# Mutations in an antibody Fv modelled against an HPr domain-containing protein

The target is an HPr domain-containing protein from Planctomycetales.

Target sequence: METGNQPKATRAVEVKNPQGLHLRPGEAFARTASEFKSTIEVISGDRRVDGKSLLDIATLGASQGTQLEIEAHGPDAEVAVEVLAKIVETTSVDELTKEP

Starting Fv, numbered sequentially along each chain: VH: QVQLTESGPGLVAPSQSLSITCTVSGFSLTYYDIHWVRQPPGKGLEWLVVITQDGSPYYNSALKSRLSISKDNSKSQVFLKMNSLQTDDTAMYYCARLNLKVYWGQGTTLTVSS VL: DIELTQSPATLSVTPGDSVSLSCRASQSVSLFLHWYQQKSHESPRLLIKYAKTLVSGIPSRFSGSGSGTDFTLSINSVETEDFGMYFCQQDYETPYTFGGGTKLEIK

Folding the sequences together gives this model.
């Protein structure tokens, strides 16, 4: 039974990019997700979409402040959710330094 | 066949400026960020700058006042400039694509000497 | 800036030995830690991405572990081609930084 179950990872995340997951951030998300072997889904409220589909991500309409869950199943699921969460949580400004 | 190739002046006098070009093939600059990294002889690697796919630059803060980066997507070229060169800027300079699939150029040597 | 401290600075081993190289970050970088090998006069070669993901084409004797601030690169049964420099690198935040390196040399 364990060999029949793929590793699963989930990560709750808040959209912090002022443009949300529209245009460039959504494209970056879908392109990055497609590089993982795991299946990727993005959950927003009652909606569950394919995280590797640019169209699905675009139709999700996630704006700044939206709470999402990233769910992955497969051999690279843990890495996938962390990498994708960073895309969602990263602002597009060049002051991504740690200093207050 | 992803490839990155650096070309630069080789030897430059102190106080002059460096201009290095990274020419890429096998992918589009509209979809990938390009990074510059240098390595002084016998020393470790120092990250300099990234230009993102949308053209936004993010610089190493220690070098920010001397660096500028730009690109021409239609020519598949990224341009790095560094002003006020000193002898300790002597290094191998690499351009790289550091996404999930990582590609480095062969590097180009810059020597700053009078 | 996030400082990466690698230890030991030099590791002398005989082919067939198994080794572990340490990289410690001054603050958490989550899984955003990568391992490179660099041989003399060559560009860096990525071995492990995101702490533990083996890059395609890299021998399975290489493995990575850790998250947050403590990371380990392991080489099971070192081969003669493995001698060289090993660097860790973080891309959690700019400026991206590299560790000072560990030299793996033949005893």
């Amino acid at each position: 039974m364990e060999t029949g179950n793929q590793p699963k990872a989930t990560r709750a995340v808040e959209v912090k990019n002022p443009q949300g997951l529209h245009l460039r951030p959504g494209e970056a998300f879908a392109r990055t997700a497609s590089e993982f072997k795991s299946t990727i889904e993005v959950i927003s409220g009652d909606r569950r979409v394919d995280g590797k589909s640019l169209l699905d991500i675009a139709t999700l309409g996630a704006s700044q402040g939206t709470q999402l869950e990233i769910e992955a199943h497969g051999p690279d699921a843990e890495v996938a959710v962390e990498v994708l969460a960073k895309i969602v949580e990263t602002t597009s400004v060049d002051e991504l330094t740690k200093e207050p | 066949q992803v490839q990155l190739t650096e070309s630069g002046p080789g030897l430059v006098a102190p106080s002059q400026s460096l201009s290095i070009t990274c020419t890429v093939s096998g992918f589009s600059l509209t979809y990938y960020d390009i990074h510059w990294v240098r390595q002084p002889p016998g020393k470790g690697l120092e990250w300099l700058v990234v230009i993102t796919q949308d053209g936004s630059p993010y610089y190493n803060s220690a070098l920010k006042s001397r660096l500028s980066i730009s690109k021409d997507n239609s020519k598949s070229q990224v341009f790095l400039k560094m002003n006020s060169l000193q002898t300790d800027d002597t290094a191998m300079y690499y351009c790289a694509r550091l996404n999930l699939k990582v590609y480095w150029g062969q590097g180009t040597t810059l020597t700053v000497s009078s | 800036d996030i400082e990466l401290t690698q230890s030991p600075a030099t590791l002398s081993v005989t082919p067939g030995d198994s080794v572990s190289l340490s990289c410690r970050a001054s603050q958490s970088v989550s899984l955003f830690l990568h391992w490179y090998q660099q041989k003399s006069h060559e560009s860096p070669r990525l071995l492990i991405k995101y702490a533990k993901t083996l890059v395609s084409g890299i021998p399975s004797r290489f493995s990575g572990s850790g998250s947050g601030t403590d990371f380990t690169l392991s080489i099971n049964s070192v081969e003669t081609e493995d001698f060289g420099m090993y660097f860790c690198q973080q891309d959690y935040e700019t400026p991206y930084t590299f560790g000072g390196g560990t030299k793996l040399e033949i005893k």

All structures here are computed, so every effect on binding is a prediction rather than a measurement.

## H:tyrosine 31 to histidine and H:lysine 101 to asparagine

This pair produces essentially unaltered predicted binding, and the starting design stays. H:Tyr31 packs against Glu27 and Arg31 and makes a backbone hydrogen bond to Arg31 (H: and L: mark the heavy and light chains; unprefixed residues are the target's). H:Lys101 only grazes Glu35. The pose shifts and neither replacement holds a contact, which suggests that these interactions are dispensable here.

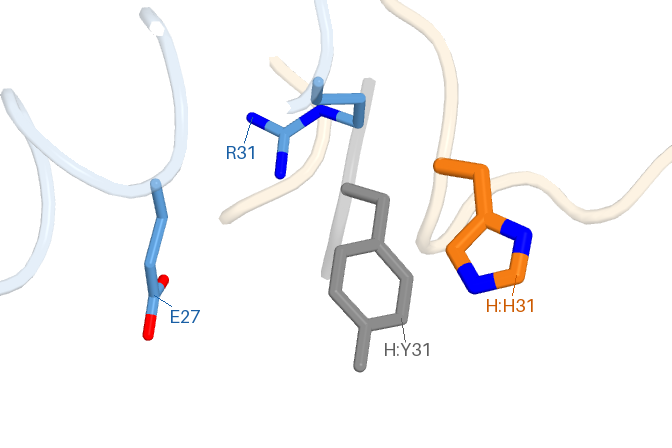
H:tyrosine 31 to histidine near Glu27 and Arg31, with the old side chain gray, the new one orange and target residues blue. Throughout, dashed lines are the polar contacts of just the one model drawn; the text counts only contacts that most of the models share.

## L:phenylalanine 32 to tyrosine

The L:Tyr32 variant should bind far less tightly than the starting design and is dropped. L:Phe32 lies against helical Glu82, Val83 and Lys86, whereas the variant cannot be placed reliably on the target. The only addition is a hydroxyl, which may be too bulky or polar for this site.

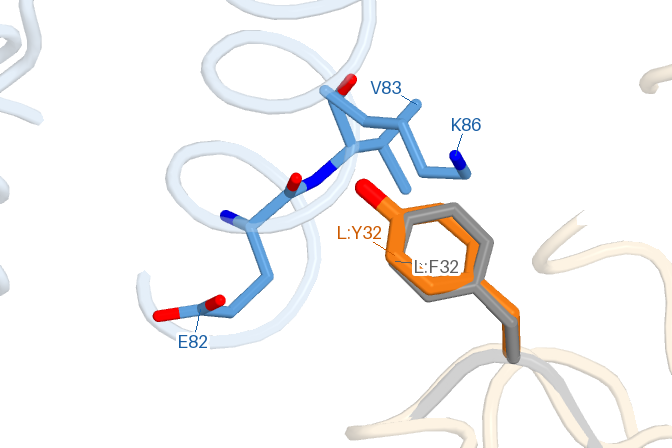
L:phenylalanine 32 to tyrosine, overlaid on the earlier pose beside Glu82, Val83 and Lys86.

## L:threonine 53 to leucine

Against the starting design, L:Leu53 is predicted to bind better, giving a new best design so far. Threonine just brushes Val79, while leucine packs against both Val79 and Asp76. Its longer nonpolar side chain plausibly covers the valine more fully. Elsewhere, H:Asp54 reaches Arg24, L:Tyr50 meets Phe36 and H:Leu100 gains a backbone hydrogen bond to Glu35, although some packing against target glutamates is lost.

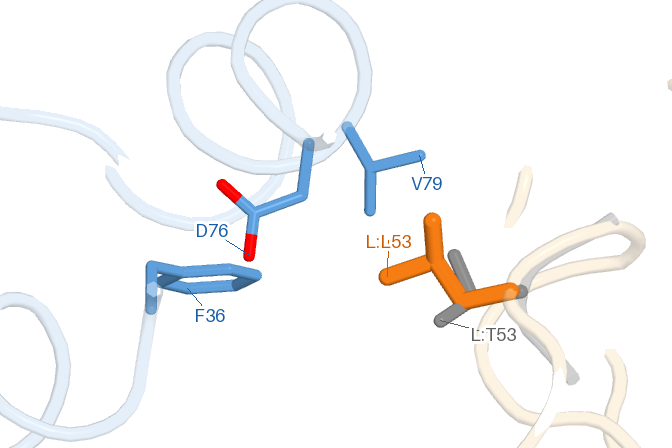
L:threonine 53 to leucine, with Phe36, Asp76 and Val79.

## L:tyrosine 92 to aspartate and L:threonine 94 to tryptophan

These mutations seem to leave predicted affinity about where it was, and neither is kept. L:Asp92 preserves the backbone hydrogen bond to Lys86 and replaces tyrosine's packing with a salt bridge. L:Trp94 rests on Leu96, which threonine hardly reached. The recently gained Arg24, Glu35 and Phe36 interactions disappear, possibly offsetting these additions.

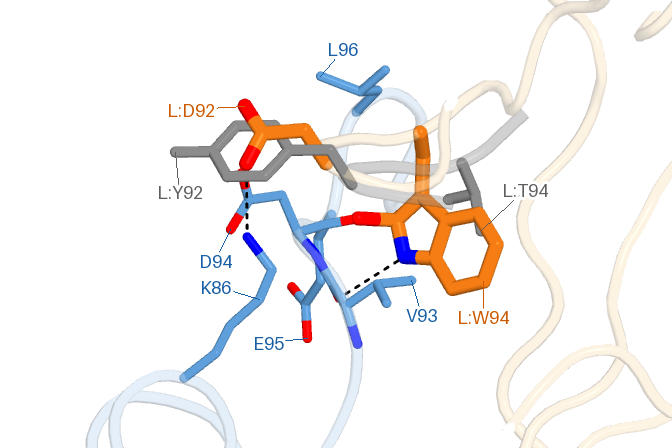
L:tyrosine 92 to aspartate and L:threonine 94 to tryptophan, near Lys86 and Leu96.

## L:phenylalanine 32 to tyrosine, L:tyrosine 50 to leucine and L:threonine 94 to glutamate

With these mutations, the binder's modelled hold loosens greatly, and all are discarded. L:Phe32 had covered Val83 and Lys86, L:Tyr50 had covered Phe36, Val79 and Val83, and L:Thr94 had skimmed Leu96. No dependable pose remains. L:Tyr32 was already damaging alone and may suffice to explain the loss.

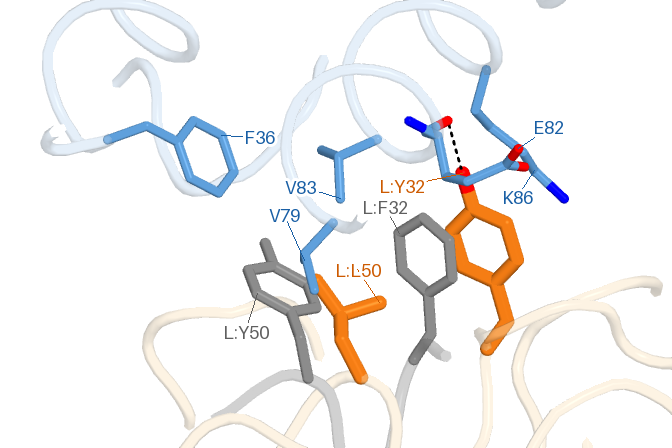
L:phenylalanine 32 to tyrosine and L:tyrosine 50 to leucine, near Phe36, Val79, Val83 and Lys86.

## H:asparagine 99 to arginine and L:lysine 52 to histidine

This pair produces much weaker predicted binding and is set aside. H:Asn99 had marginal contact with Glu35, while L:Lys52 formed a salt bridge with Glu78 and leaned on Val79. The new arrangement is uncertain. A shorter, mostly neutral histidine probably forfeits the bridge, but crowding by arginine could also contribute.

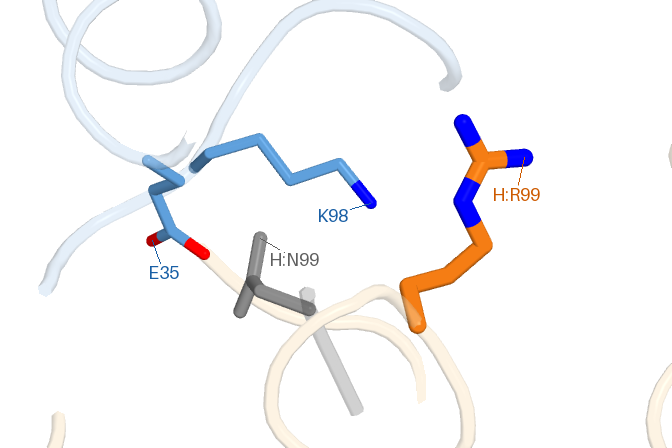
H:asparagine 99 to arginine, with Glu35 and Lys98.

## L:phenylalanine 32 to lysine

The L:Lys32 variant should bind far less tightly than the best design so far, so phenylalanine stays. The ring that met Val83 and Lys86 is gone, and no reliable pose emerges. Since tyrosine also fails, the site appears to prefer a wholly nonpolar side chain, and lysine may additionally repel Lys86.

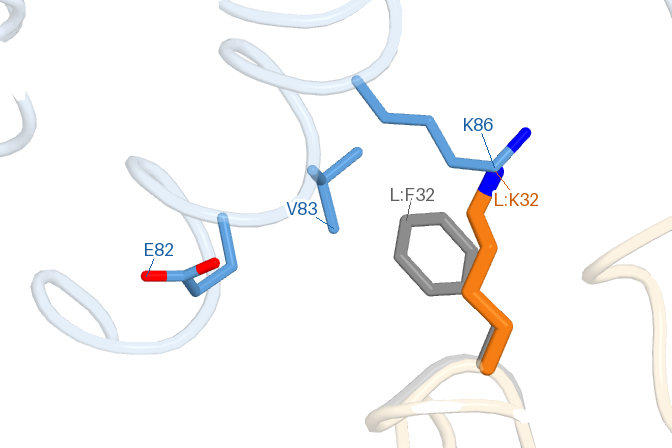
L:phenylalanine 32 to lysine, overlaid on the earlier pose beside Glu82, Val83 and Lys86.

## H:proline 57 to alanine, L:tyrosine 92 to asparagine and L:threonine 94 to histidine

Compared with the best design so far, this combination is computed to be roughly equivalent and is not adopted. H:Ala57 loses proline's packing against Glu99, and L:His94 loses a faint Leu96 contact. L:Asn92 keeps the backbone bond to Lys86 and trades packing for another hydrogen bond. The pose shifts, and gains such as a salt bridge from H:Lys101 to Glu35 may balance the losses.

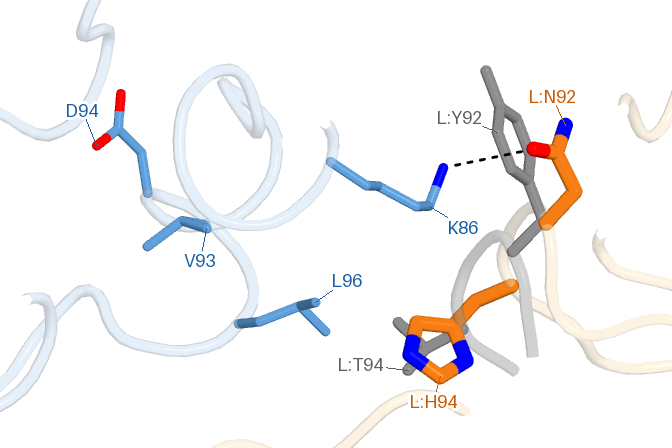
L:tyrosine 92 to asparagine and L:threonine 94 to histidine, near Lys86 and Leu96.

## H:aspartate 33 to asparagine

It would seem that H:Asn33 leaves predicted affinity much as it was, and aspartate stays. Aspartate has no stable target contact, and the neutral amide only grazes Glu95. In the shifted pose, L:Leu31 regains Glu78 while interactions with Arg24, Glu35 and Phe36 lapse.

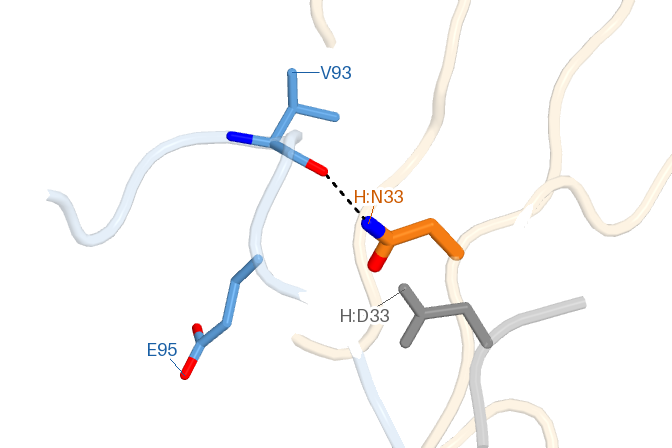
H:aspartate 33 to asparagine, with Val93 and Glu95.

## H:tyrosine 31 to histidine and L:threonine 94 to valine

With this pair, the predicted hold is about unchanged, and neither mutation is retained. H:His31 still packs against Arg31 but lacks the backbone hydrogen bond. L:Val94 exchanges a slight touch on Leu96 for one on Pro100. Again, tyrosine appears unnecessary at H:31.

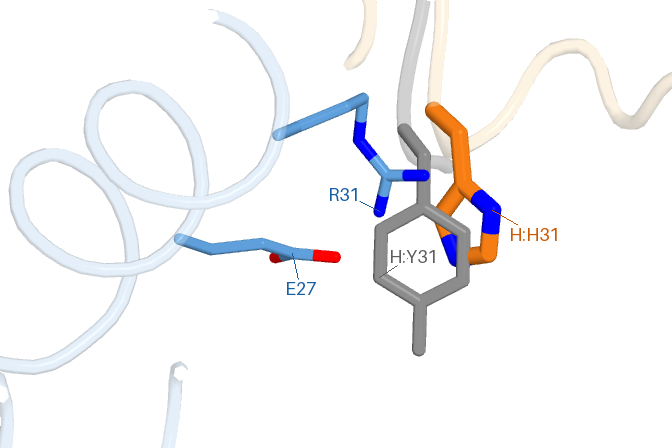
H:tyrosine 31 to histidine, with Glu27 and Arg31.

## L:lysine 52 to glycine and L:leucine 53 to tryptophan

These mutations produce far weaker predicted binding and are rejected. Glycine removes the side chain that bridged to Glu78, and tryptophan puts a large ring where leucine fitted against Asp76 and Val79. Without a trustworthy pose, lost charge pairing and crowding both remain possible causes.

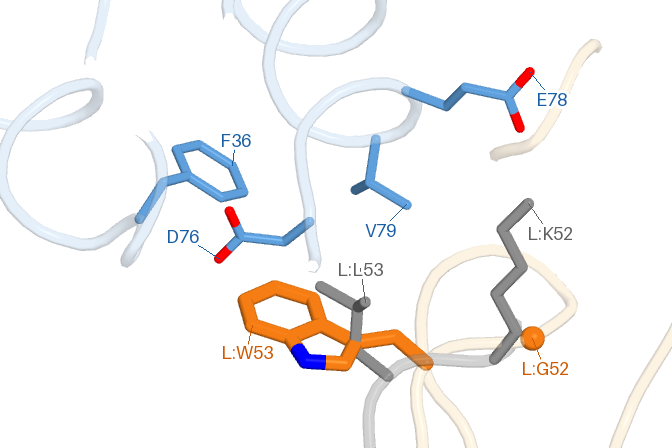
L:lysine 52 to glycine and L:leucine 53 to tryptophan, near Asp76, Glu78 and Val79.

## H:tyrosine 31 to aspartate, H:tyrosine 58 to isoleucine and H:leucine 100 to phenylalanine

This variant should bind more tightly than the best design so far, and replaces it. As the pose shifts, H:Asp31 forms a salt bridge with Arg31 in place of the backbone bond, and H:Ile58 gives up tyrosine's contact with Glu95. H:Phe100 packs against Glu35 and Phe36 as leucine did, without the backbone bond to Glu35. Charge pairing and aromatic packing could both help, but neither is isolated.

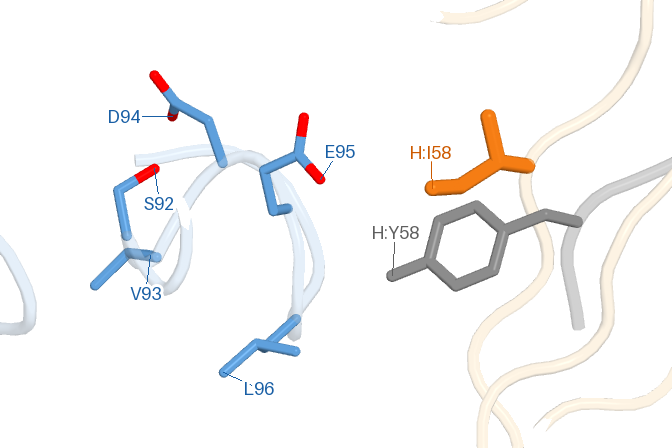
H:tyrosine 58 to isoleucine, beside Ser92 through Leu96.

## L:tyrosine 50 to valine and L:aspartate 91 to glycine

Relative to the best design so far, this pair is predicted to be far worse and is dropped. L:Val50 still meets Val79 and Val83, and L:Gly91 brushes Lys86 where aspartate had no lasting contact. These local changes explain little. The cause may lie in the shifted pose, which loses packing against Arg24, Asp76 and Glu82.

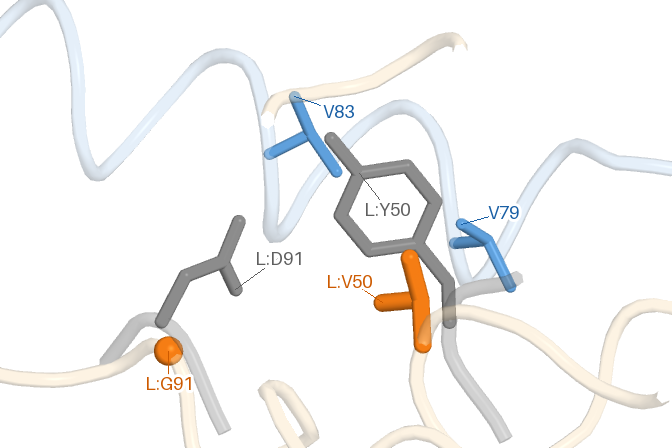
L:tyrosine 50 to valine and L:aspartate 91 to glycine, with Val79 and Val83.

## H:aspartate 54 to glutamate, H:serine 56 to threonine and H:isoleucine 58 to valine

These conservative mutations appear to leave computed affinity level and are not carried forward. H:Glu54 stays against Arg24 but loses aspartate's salt bridge, and H:Thr56 loses a marginal Thr97 contact. H:Val58 newly packs against Leu96 and Thr97, perhaps compensating.

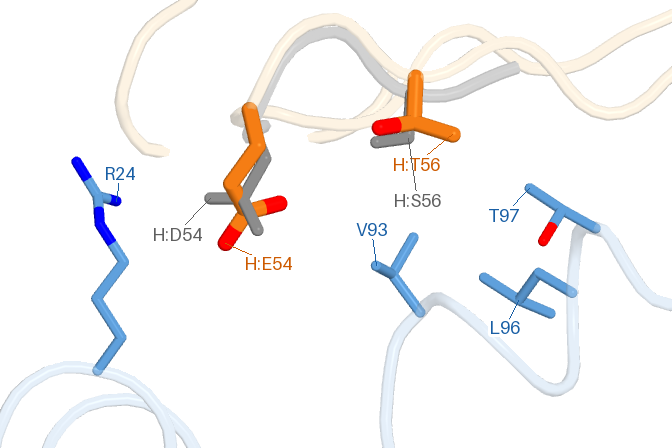
H:aspartate 54 to glutamate and H:serine 56 to threonine, near Arg24, Leu96 and Thr97.

## H:aspartate 33 to asparagine and H:asparagine 99 to glycine

With this pair, the modelled hold tightens, and both mutations are kept. Neither old residue engaged the target steadily. Now H:Asn33 packs against Glu99 and makes a backbone hydrogen bond to it, while H:Gly99 skims Glu99 and Pro100. In the shifted pose, H:Phe100 bonds backbone to backbone with Glu99 and meets Pro100, and L:Phe32 reaches Lys98.

H:Asn33 alone made little difference in an earlier design. Glycine may make room for the target's C-terminal tail, consistent with the failed design containing bulky H:Arg99, though the intervening mutations could also matter.

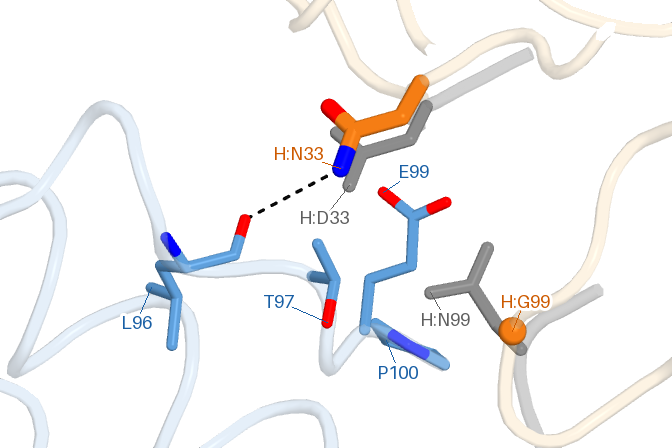
H:aspartate 33 to asparagine and H:asparagine 99 to glycine, near Thr97, Glu99 and Pro100.

## L:tyrosine 50 to phenylalanine and L:tyrosine 96 to threonine

This pair produces weaker predicted binding, so both tyrosines stay. L:Phe50 retains the packing against Val79 and Val83, and L:Thr96 loses only a faint Lys98 contact. The damage may be indirect: the pose moves, breaking the H:Asp54 salt bridge with Arg24 and the H:Phe100 backbone bond with Glu99.

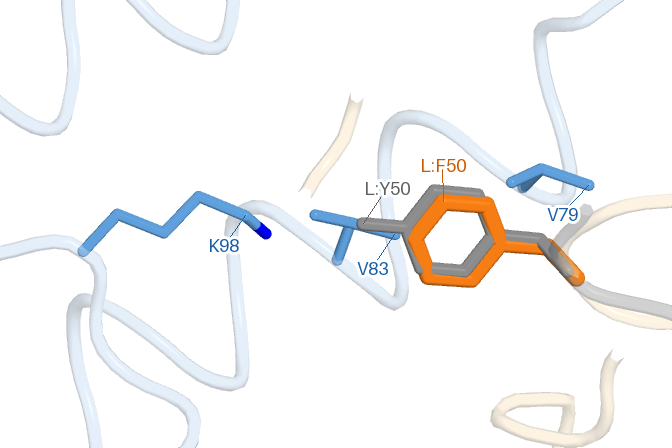
L:tyrosine 50 to phenylalanine, with Val79, Val83 and Lys98.

## H:phenylalanine 100 to tyrosine and L:threonine 94 to valine

Against the best design so far, this pair is predicted to bind better and is adopted. H:Tyr100 preserves the packing against Glu35, Phe36 and Pro100 and the backbone bond with Glu99. L:Val94 lightly touches Thr97, where threonine had no steady contact, and H:Asn33 gains a hydrogen bond to the Thr97 backbone. These contacts do not reveal which mutation helps.

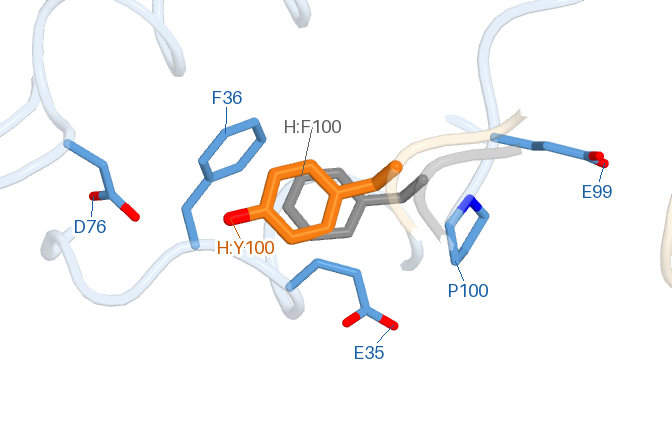
H:phenylalanine 100 to tyrosine, near Glu35, Phe36, Glu99 and Pro100.

## The combined mutations and what the target favors

This last design is the best overall and is predicted to bind far better than the start. It carries H:Asp31, H:Asn33, H:Ile58, H:Gly99, H:Tyr100, L:Leu53 and L:Val94.

Final sequence: VH: QVQLTESGPGLVAPSQSLSITCTVSGFSLTDYNIHWVRQPPGKGLEWLVVITQDGSPIYNSALKSRLSISKDNSKSQVFLKMNSLQTDDTAMYYCARLGYKVYWGQGTTLTVSS VL: DIELTQSPATLSVTPGDSVSLSCRASQSVSLFLHWYQQKSHESPRLLIKYAKLLVSGIPSRFSGSGSGTDFTLSINSVETEDFGMYFCQQDYEVPYTFGGGTKLEIK

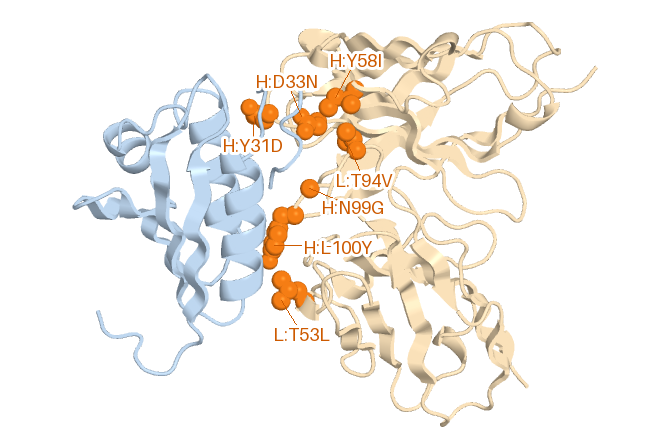
The final complex, with the target pale blue, the binder pale orange and mutated side chains as orange spheres.

Along the helix bearing Val79 and Val83, the predictions favor hydrophobic cover from L:Phe32, L:Tyr50 and L:Leu53, with positive L:Lys52 beside Glu78. Single mutations support L:Phe32 and L:Leu53 most directly. The backbone bond from L:92 to Lys86 tolerates several side chains.

In the heavy chain, they favor aspartates near Arg24 and Arg31, at H:54 and H:31, and an aromatic H:100 against Phe36 and Pro100. Neutral H:Asn33 together with small H:Gly99 appears to suit the tail, whose Lys98 pairs with L:Asp91.

The predictions argue against tyrosine or lysine at L:32. Replacing L:Tyr50 or L:Lys52 also looks risky: every such design fares worse, although each carries other mutations too.